# Substitutions in a nanobody against a nuclear transport factor 2 family protein

The target is a nuclear transport factor 2 family protein from Nocardia.

Target sequence: MSAALQTMFTYRPGEGLDPRHAFDAATPLLEPELARSGAPAAITLAPVTPDMWEHWRDQHVTVTAIARTAADDHPADTATRAARVVTVSMQPSDNTPVLRLVVFAVADRTHGRAGAGWLLSDVQVAP

Starting nanobody, numbered sequentially along the chain: QVQLVETGGGLVQPGGSLRLSCTASGFTFSDYFMNWVRQAPGKGLEWLSGISADGWPTYYVDSVKGRFTISRDNAKNTLYLQMNSLQPDDTAVYFCARPRRIGYLGNPGSKYWGQGTQVTVSS

Folding the sequences together gives this model.
Amino acid sequence: MSAALQTMFTYRPGEGLDPRHAFDAATPLLEPELARSGAPAAITLAPVTPDMWEHWRDQHVTVTAIARTAADDHPADTATRAARVVTVSMQPSDNTPVLRLVVFAVADRTHGRAGAGWLLSDVQVAP
Amino acid sequence: QVQLVETGGGLVQPGGSLRLSCTASGFTFSDYFMNWVRQAPGKGLEWLSGISADGWPTYYVDSVKGRFTISRDNAKNTLYLQMNSLQPDDTAVYFCARPRRIGYLGNPGSKYWGQGTQVTVSS
Repeated sequence: MSAALQTMFTYRPGEGLDPRHAFDAATPLLEPELARSGAPAAITLAPVTPDMWEHWRDQHVTVTAIARTAADDHPADTATRAARVVTVSMQPSDNTPVLRLVVFAVADRTHGRAGAGWLLSDVQVAP
Repeated sequence: QVQLVETGGGLVQPGGSLRLSCTASGFTFSDYFMNWVRQAPGKGLEWLSGISADGWPTYYVDSVKGRFTISRDNAKNTLYLQMNSLQPDDTAVYFCARPRRIGYLGNPGSKYWGQGTQVTVSS
């Protein structure tokens, strides 16, 4: 689940018009239903304005996300489900302040899918 | 429509305790990871604590860990924050907050937190 979160919050503004490009890049790590339904909401998950995005694009800035699972208690994993609280630090390559998110994430292993690993099935970002 | 209503704030002396409540309506409360945030005078919002939909896991920022306890009662659509060992720098407006969730579009006018409840810690 950390890889999916790092992918969807890592931005290359020269490659897309808004954060949706990063969400789309995470698609192989998402449950198909989440991937299909989540893209329209992706631009609202982090506090990134169109002006910030344009500035980053013009200045050739990238934003790198680092996801760390919190050390707090969590439910034991099942054969098909893992749930975690994850902190995501989004670090621009310029002097723009680091954005920090607290994320509740669930990953599932879908039954009957040959070769399928753990896929992110739910993401909730604290304000 | 989504509503969140915080109650339980007040004036306490240092070392005192308060219990905050937040009543939720207009969404399926039991499906959401819920949060407490605060805003001290002249400061930005500070995220304090979160709790999963079924009451576990919980998470706390270091500054409140051991002093604050988040809990919820899904049958009553209510979120709680028990605050112990309060200090003057805990003075703030406290908000109950619903997360932004992938797969759910936000609408203009959507509410992610309530009006807040004032907590003042002074001698």

All structures and binding outcomes here are computed predictions rather than measurements.

## Trial 1

Q: The starting nanobody is the first parent, the design to beat. Its Y32, in CDR1, only grazes target Q124. What does Y32G do?

A: Computed binding goes down, and the parent stays. The variant has no reliable pose. Glycine may loosen the loop beside binder F33, which lies against target V85, F104 and Q124.

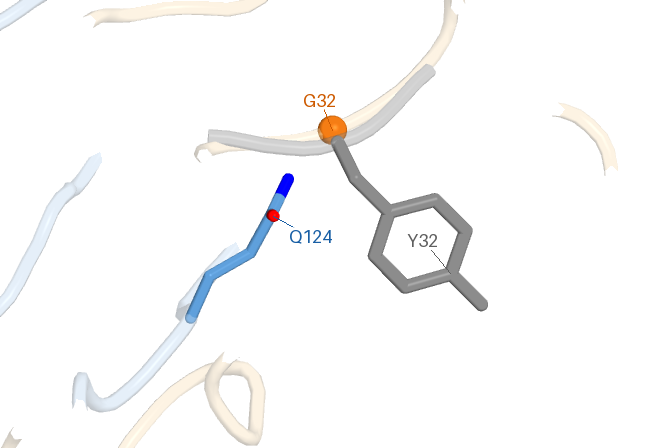
Y32G near target Q124, with the old side chain gray, the new residue orange and the target blue. The close-ups each come from a single predicted structure, whose polar contacts are dashed; the text counts only contacts that most of the models share.

## Trial 2

Q: Binder W56 (CDR2) rests on target D73, while binder R101 (CDR3) forms a salt bridge with target D122 and touches Q124. How does W56V+R101L fare?

A: It scores below the parent, and its placement is uncertain. Leucine cannot form the salt bridge, a plausible cost, although neither substitution is tested alone.

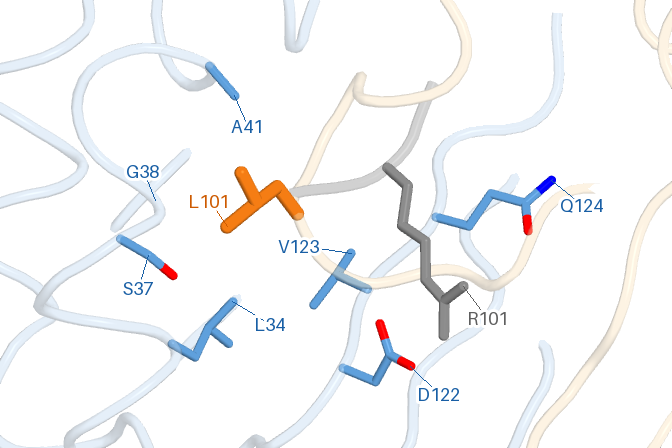
R101L with target D122, V123 and Q124.

## Trial 3

Q: W56G+R101Y+L105Y changes those same two residues and CDR3's L105, which touches target P40 and A41. What follows?

A: The combination is predicted to be harmful. No dependable pose emerges. The salt bridge is again impossible, but any of the three substitutions could be responsible.

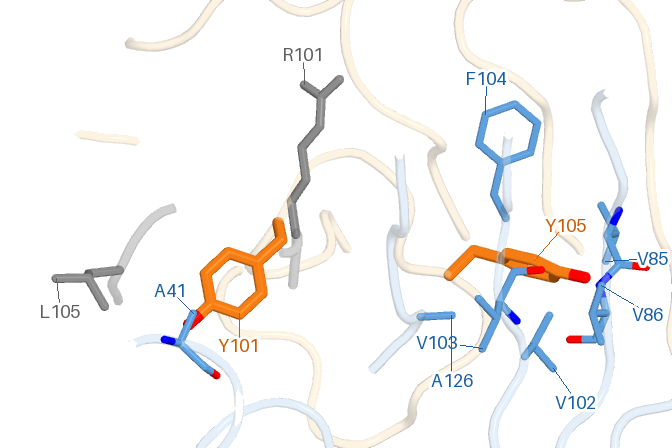
L105Y and R101Y overlaid on the parent's pose, with target A41, V102 and F104.

## Trial 4

Q: Binder K111, in CDR3, has no lasting contact with the target. What does the charge reversal K111E do?

A: Computed binding goes up, making this the new parent. E111 just brushes target P127. Binder P57 gains contact with target F104, binder I102 reaches target A41, and binder R100 hydrogen-bonds to the backbone of target T44. Binder L105 leaves target P40 and A41. With so little direct contact, glutamate may act by changing how CDR3 settles.

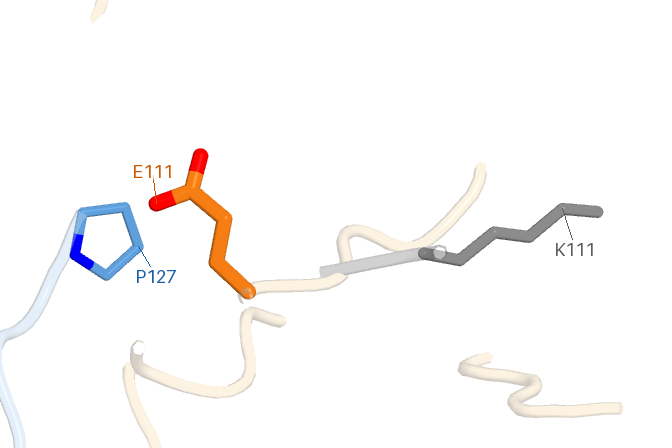
K111E beside target P127.

## Trial 5

Q: Binder F33 lies against target V85, F104 and Q124. In CDR3, R100 and I102 pair backbone to backbone with target V125 and V123, and I102 nestles among target F23, L34, A41 and L45. What about F33E+R100V+I102S?

A: It scores far below the parent, with no trustworthy pose. Putting charged or polar groups against two hydrophobic patches probably costs a great deal, though the three effects cannot be separated.

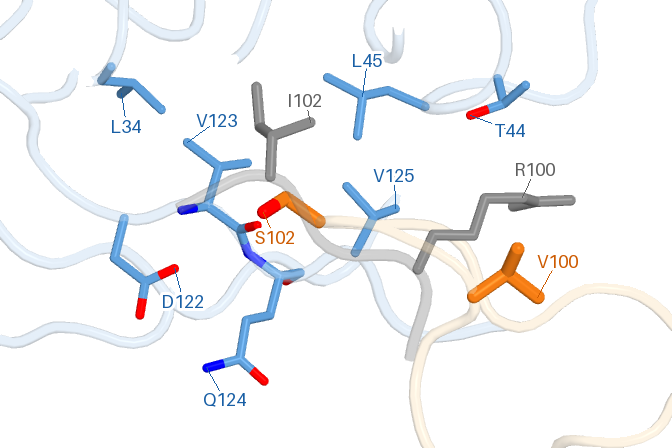
I102S and R100V overlaid on the parent's pose, with target L34, L45, V123 and V125.

## Trial 6

Q: Binder R98, in CDR3, makes only glancing contact with target P127. How does R98F compare with the parent?

A: It is predicted to be harmful. F98 likewise only skims P127. Binder N35 gains contact with target A126 and P127, target V85 trades binder F33 for P57, and binder Y60 loses a backbone hydrogen bond to target D72. These mixed changes offer no clear explanation.

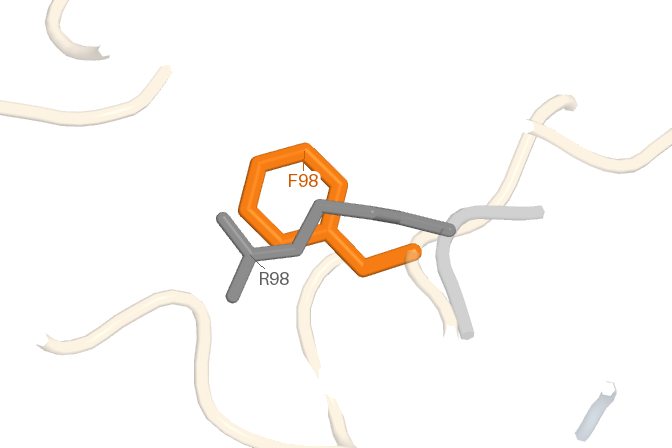
R98F, with no target residue close enough to draw.

## Trial 7

Q: Binder W56 now lies along target D73, H74 and P75, hydrogen-bonding to the H74 backbone. Binder I102 occupies the pocket around target F23, L34 and L45. What does W56Y+I102N do?

A: Computed binding goes down sharply, and the variant cannot be placed reliably. Burying a polar amide in a hydrophobic pocket is the likely problem, echoing I102S, but W56Y may contribute.

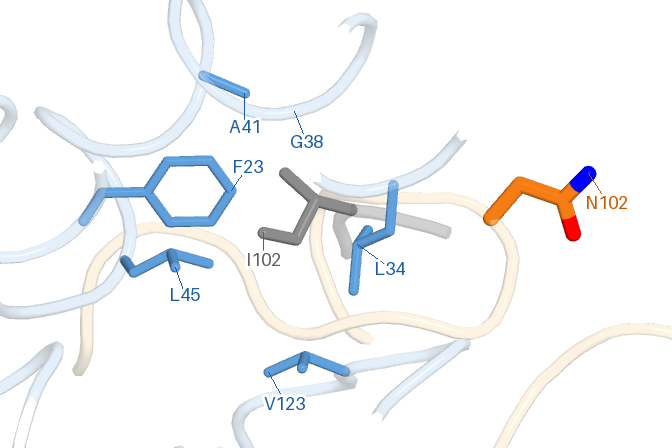
I102N overlaid on the parent's pose, among target F23, L34, L45 and V123.

## Trial 8

Q: In CDR2, A53 has no stable target contact, while Y59 touches target A70, D72 and V85. How does A53G+Y59H fare?

A: The pair scores above the parent and is carried forward. G53 still makes no steady contact, whereas H59 touches target D72 and hydrogen-bonds to it. The smaller polar ring may suit this acidic spot, or glycine may relax the loop.

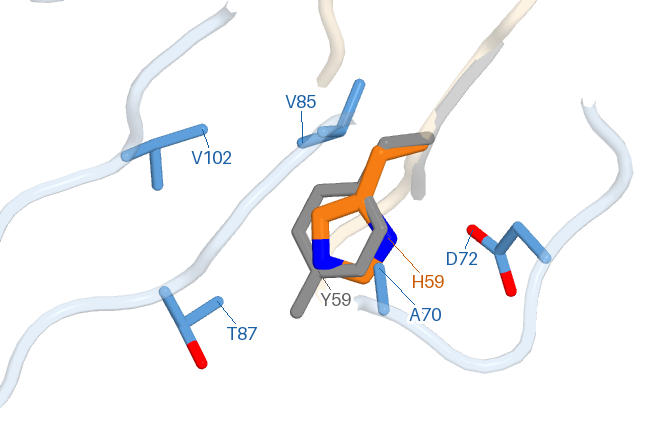
Y59H with target A70, D72 and V85.

## Trial 9

Q: Binder P99, in CDR3, sits against target Q124. What is the effect of P99D?

A: It is predicted to be very harmful, and no convincing pose is found. Proline probably shapes the stretch of CDR3 that pairs with the target strand. Aspartate would free that backbone and add a charge that is costly to bury.

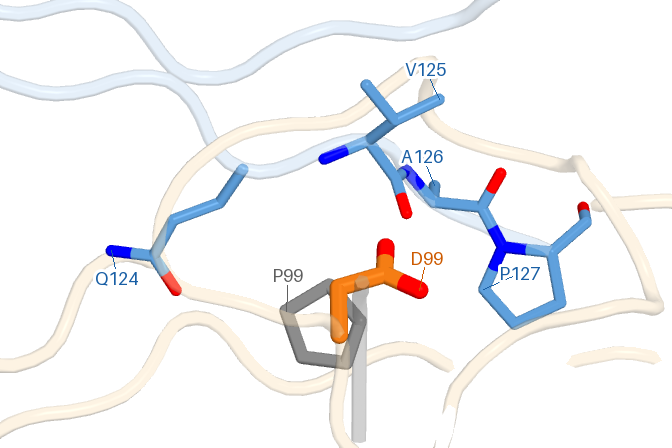
P99D overlaid on the parent's pose, beside target Q124 to P127.

## Trial 10

Q: Binder H59 hydrogen-bonds to target D72, and binder R101 forms its salt bridge with target D122. What happens with H59Y+R101G?

A: Computed binding goes down steeply. The pose shifts, with Y59 keeping a hydrogen bond to target D72 and touching target V102 and F104. G101 makes backbone hydrogen bonds to target V123 and Q124, but the salt bridge is gone. Since earlier parents carry Y59, suspicion falls mainly on R101G.

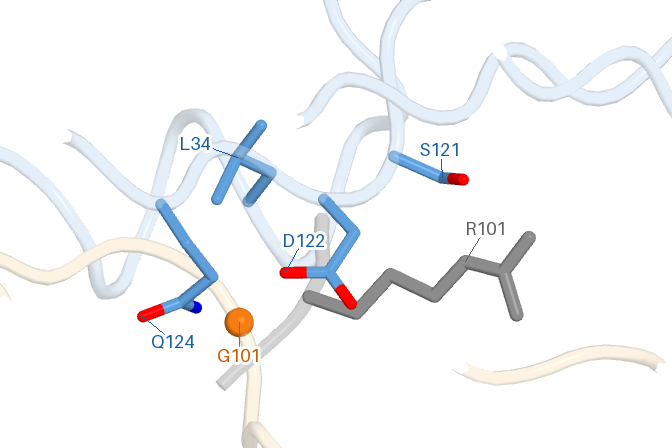
R101G with target S121, D122 and Q124.

## Trial 11

Q: Binder F33 contacts target V102, F104 and Q124, with a backbone hydrogen bond to Q124. Binder E111 now rests on target P127. What does F33W+E111F do?

A: The variant scores far below the parent. W33 still touches target F104 and Q124 but loses V102 and the hydrogen bond, and F111 has no steady contact. Tryptophan may be too bulky here, although either substitution could explain the drop.

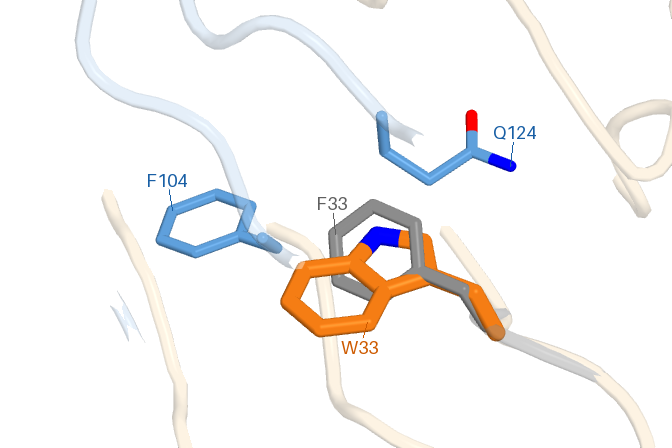
F33W with target F104 and Q124.

## Trial 12

Q: In CDR3, P99 touches target Q124, P108 has no persistent contact, and E111 touches target P127. How does P99D+P108V+E111D fare?

A: The set is predicted to be strongly harmful, and its pose is uncertain. P99D alone causes a large drop, so this says little about the other two substitutions.

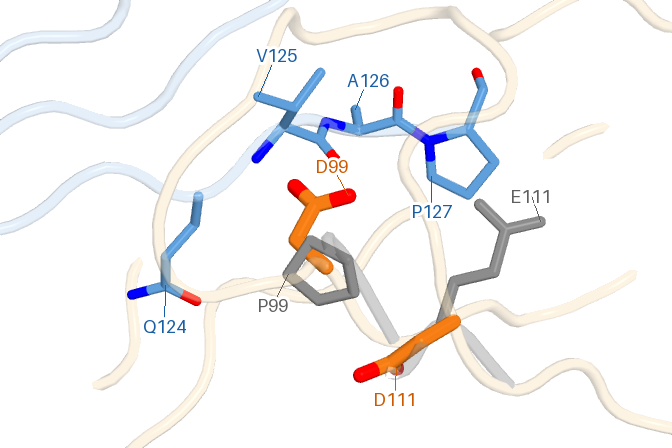
P99D and E111D overlaid on the parent's pose, with target Q124 to P127.

## Trial 13

Q: Binder Y32 still only grazes target Q124. What does Y32G do in the current parent?

A: Computed binding goes down a long way. G32 makes no steady target contact, but losing so faint a touch hardly explains the result. As in trial 1, tyrosine may be supporting the binder's own loop structure.

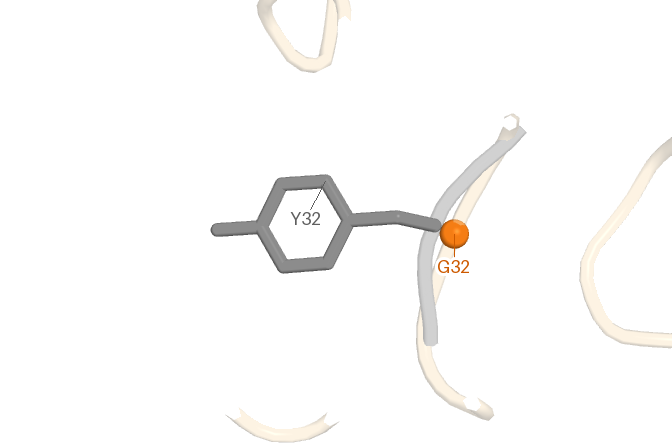
Y32G, with no target residue near enough to show.

## Trial 14

Q: Binder R101 pairs its charge with target D122 and leans on target Q124. What does R101H do?

A: It is predicted to be harmless, scoring about level with the parent, which is retained. H101 touches and hydrogen-bonds to target D122, and its backbone pairs with target V123. A hydrogen bond can apparently stand in for the salt bridge. Leucine and glycine side chains offer none, and tyrosine may have an unsuitable shape.

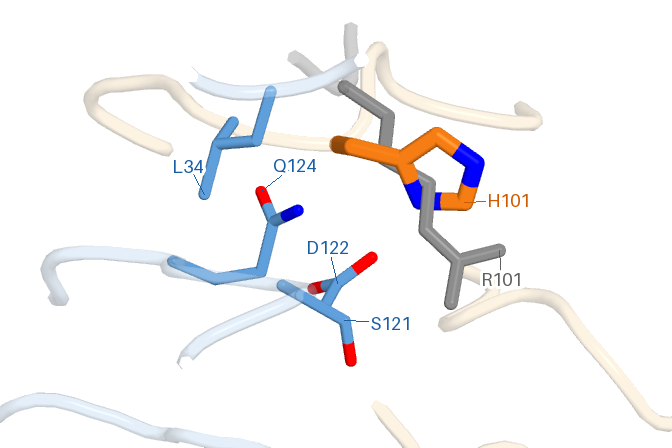
R101H with target S121, D122 and Q124.

## Trial 15

Q: Binder W56 lies along target D73, H74 and P75. In CDR3, A97 touches target P127, and G103 skims target L34. What about W56S+A97L+G103T?

A: The combination is predicted to be helpful and becomes the parent. S56 only brushes the same target loop, L97 covers target A126 as well as P127, and T103 still skims target L34. Binder P99 gains contact with target V125, and binder R100 with target T44. Leucine's extra hydrophobic surface may supply the gain, but no substitution is isolated. Tryptophan at 56 appears dispensable in this setting.

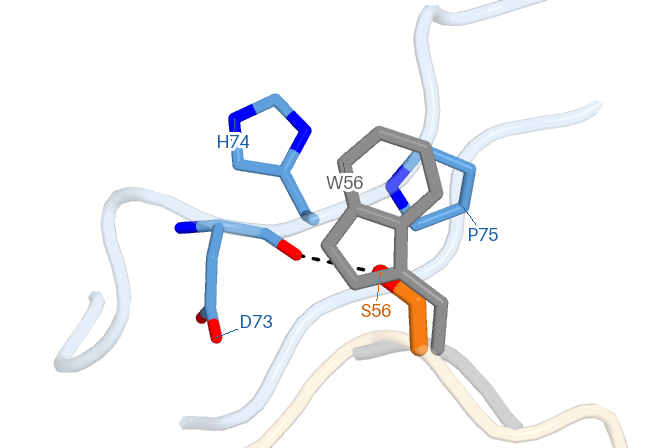
W56S beside target D73, H74 and P75.

## The best design

The trial 15 design is best overall and scores far above the start in predicted binding. It carries A53G+W56S+Y59H+A97L+G103T+K111E.

Final sequence: QVQLVETGGGLVQPGGSLRLSCTASGFTFSDYFMNWVRQAPGKGLEWLSGISGDGSPTHYVDSVKGRFTISRDNAKNTLYLQMNSLQPDDTAVYFCLRPRRITYLGNPGSEYWGQGTQVTVSS

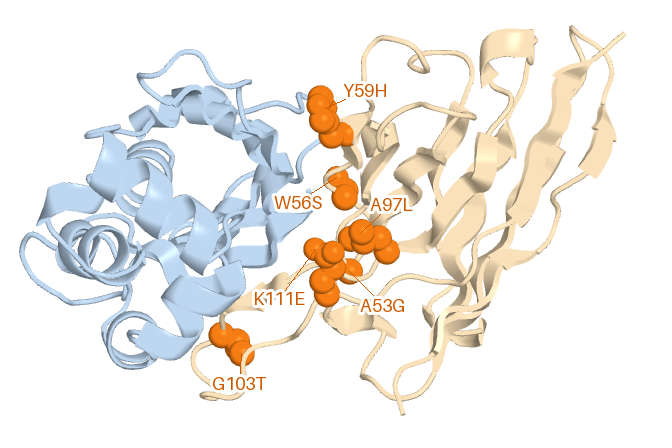
The final complex, with the target pale blue, the binder pale orange and the substituted side chains as orange spheres.

## What this target wants

The predictions favor a CDR3 whose backbone, at binder positions 100 and 102, pairs with target V125 and V123. Around that pairing they favor proline at 99, arginine or histidine at 101 to engage target D122, and hydrophobic isoleucine at 102 to fill the pocket of target F23, L34, A41 and L45. A second hydrophobic patch, target V85, V102 and F104, is covered by binder F33, W47 and P57.

At the edges, the predictions favor glutamate over lysine at binder position 111. Leucine at 97 and histidine at 59 also appear in improved designs, though only alongside other substitutions. In the final model H59 touches target A70 and V85, so its earlier hydrogen bond to target D72 may not be essential.

The clearest things to avoid are Y32G, R98F and P99D, each predicted to be harmful alone, even though Y32 and R98 scarcely meet the target. Combined substitutions also argue, less firmly, against polar residues at binder 102, glutamate or tryptophan at 33, and side chains at 101 that cannot engage target D122.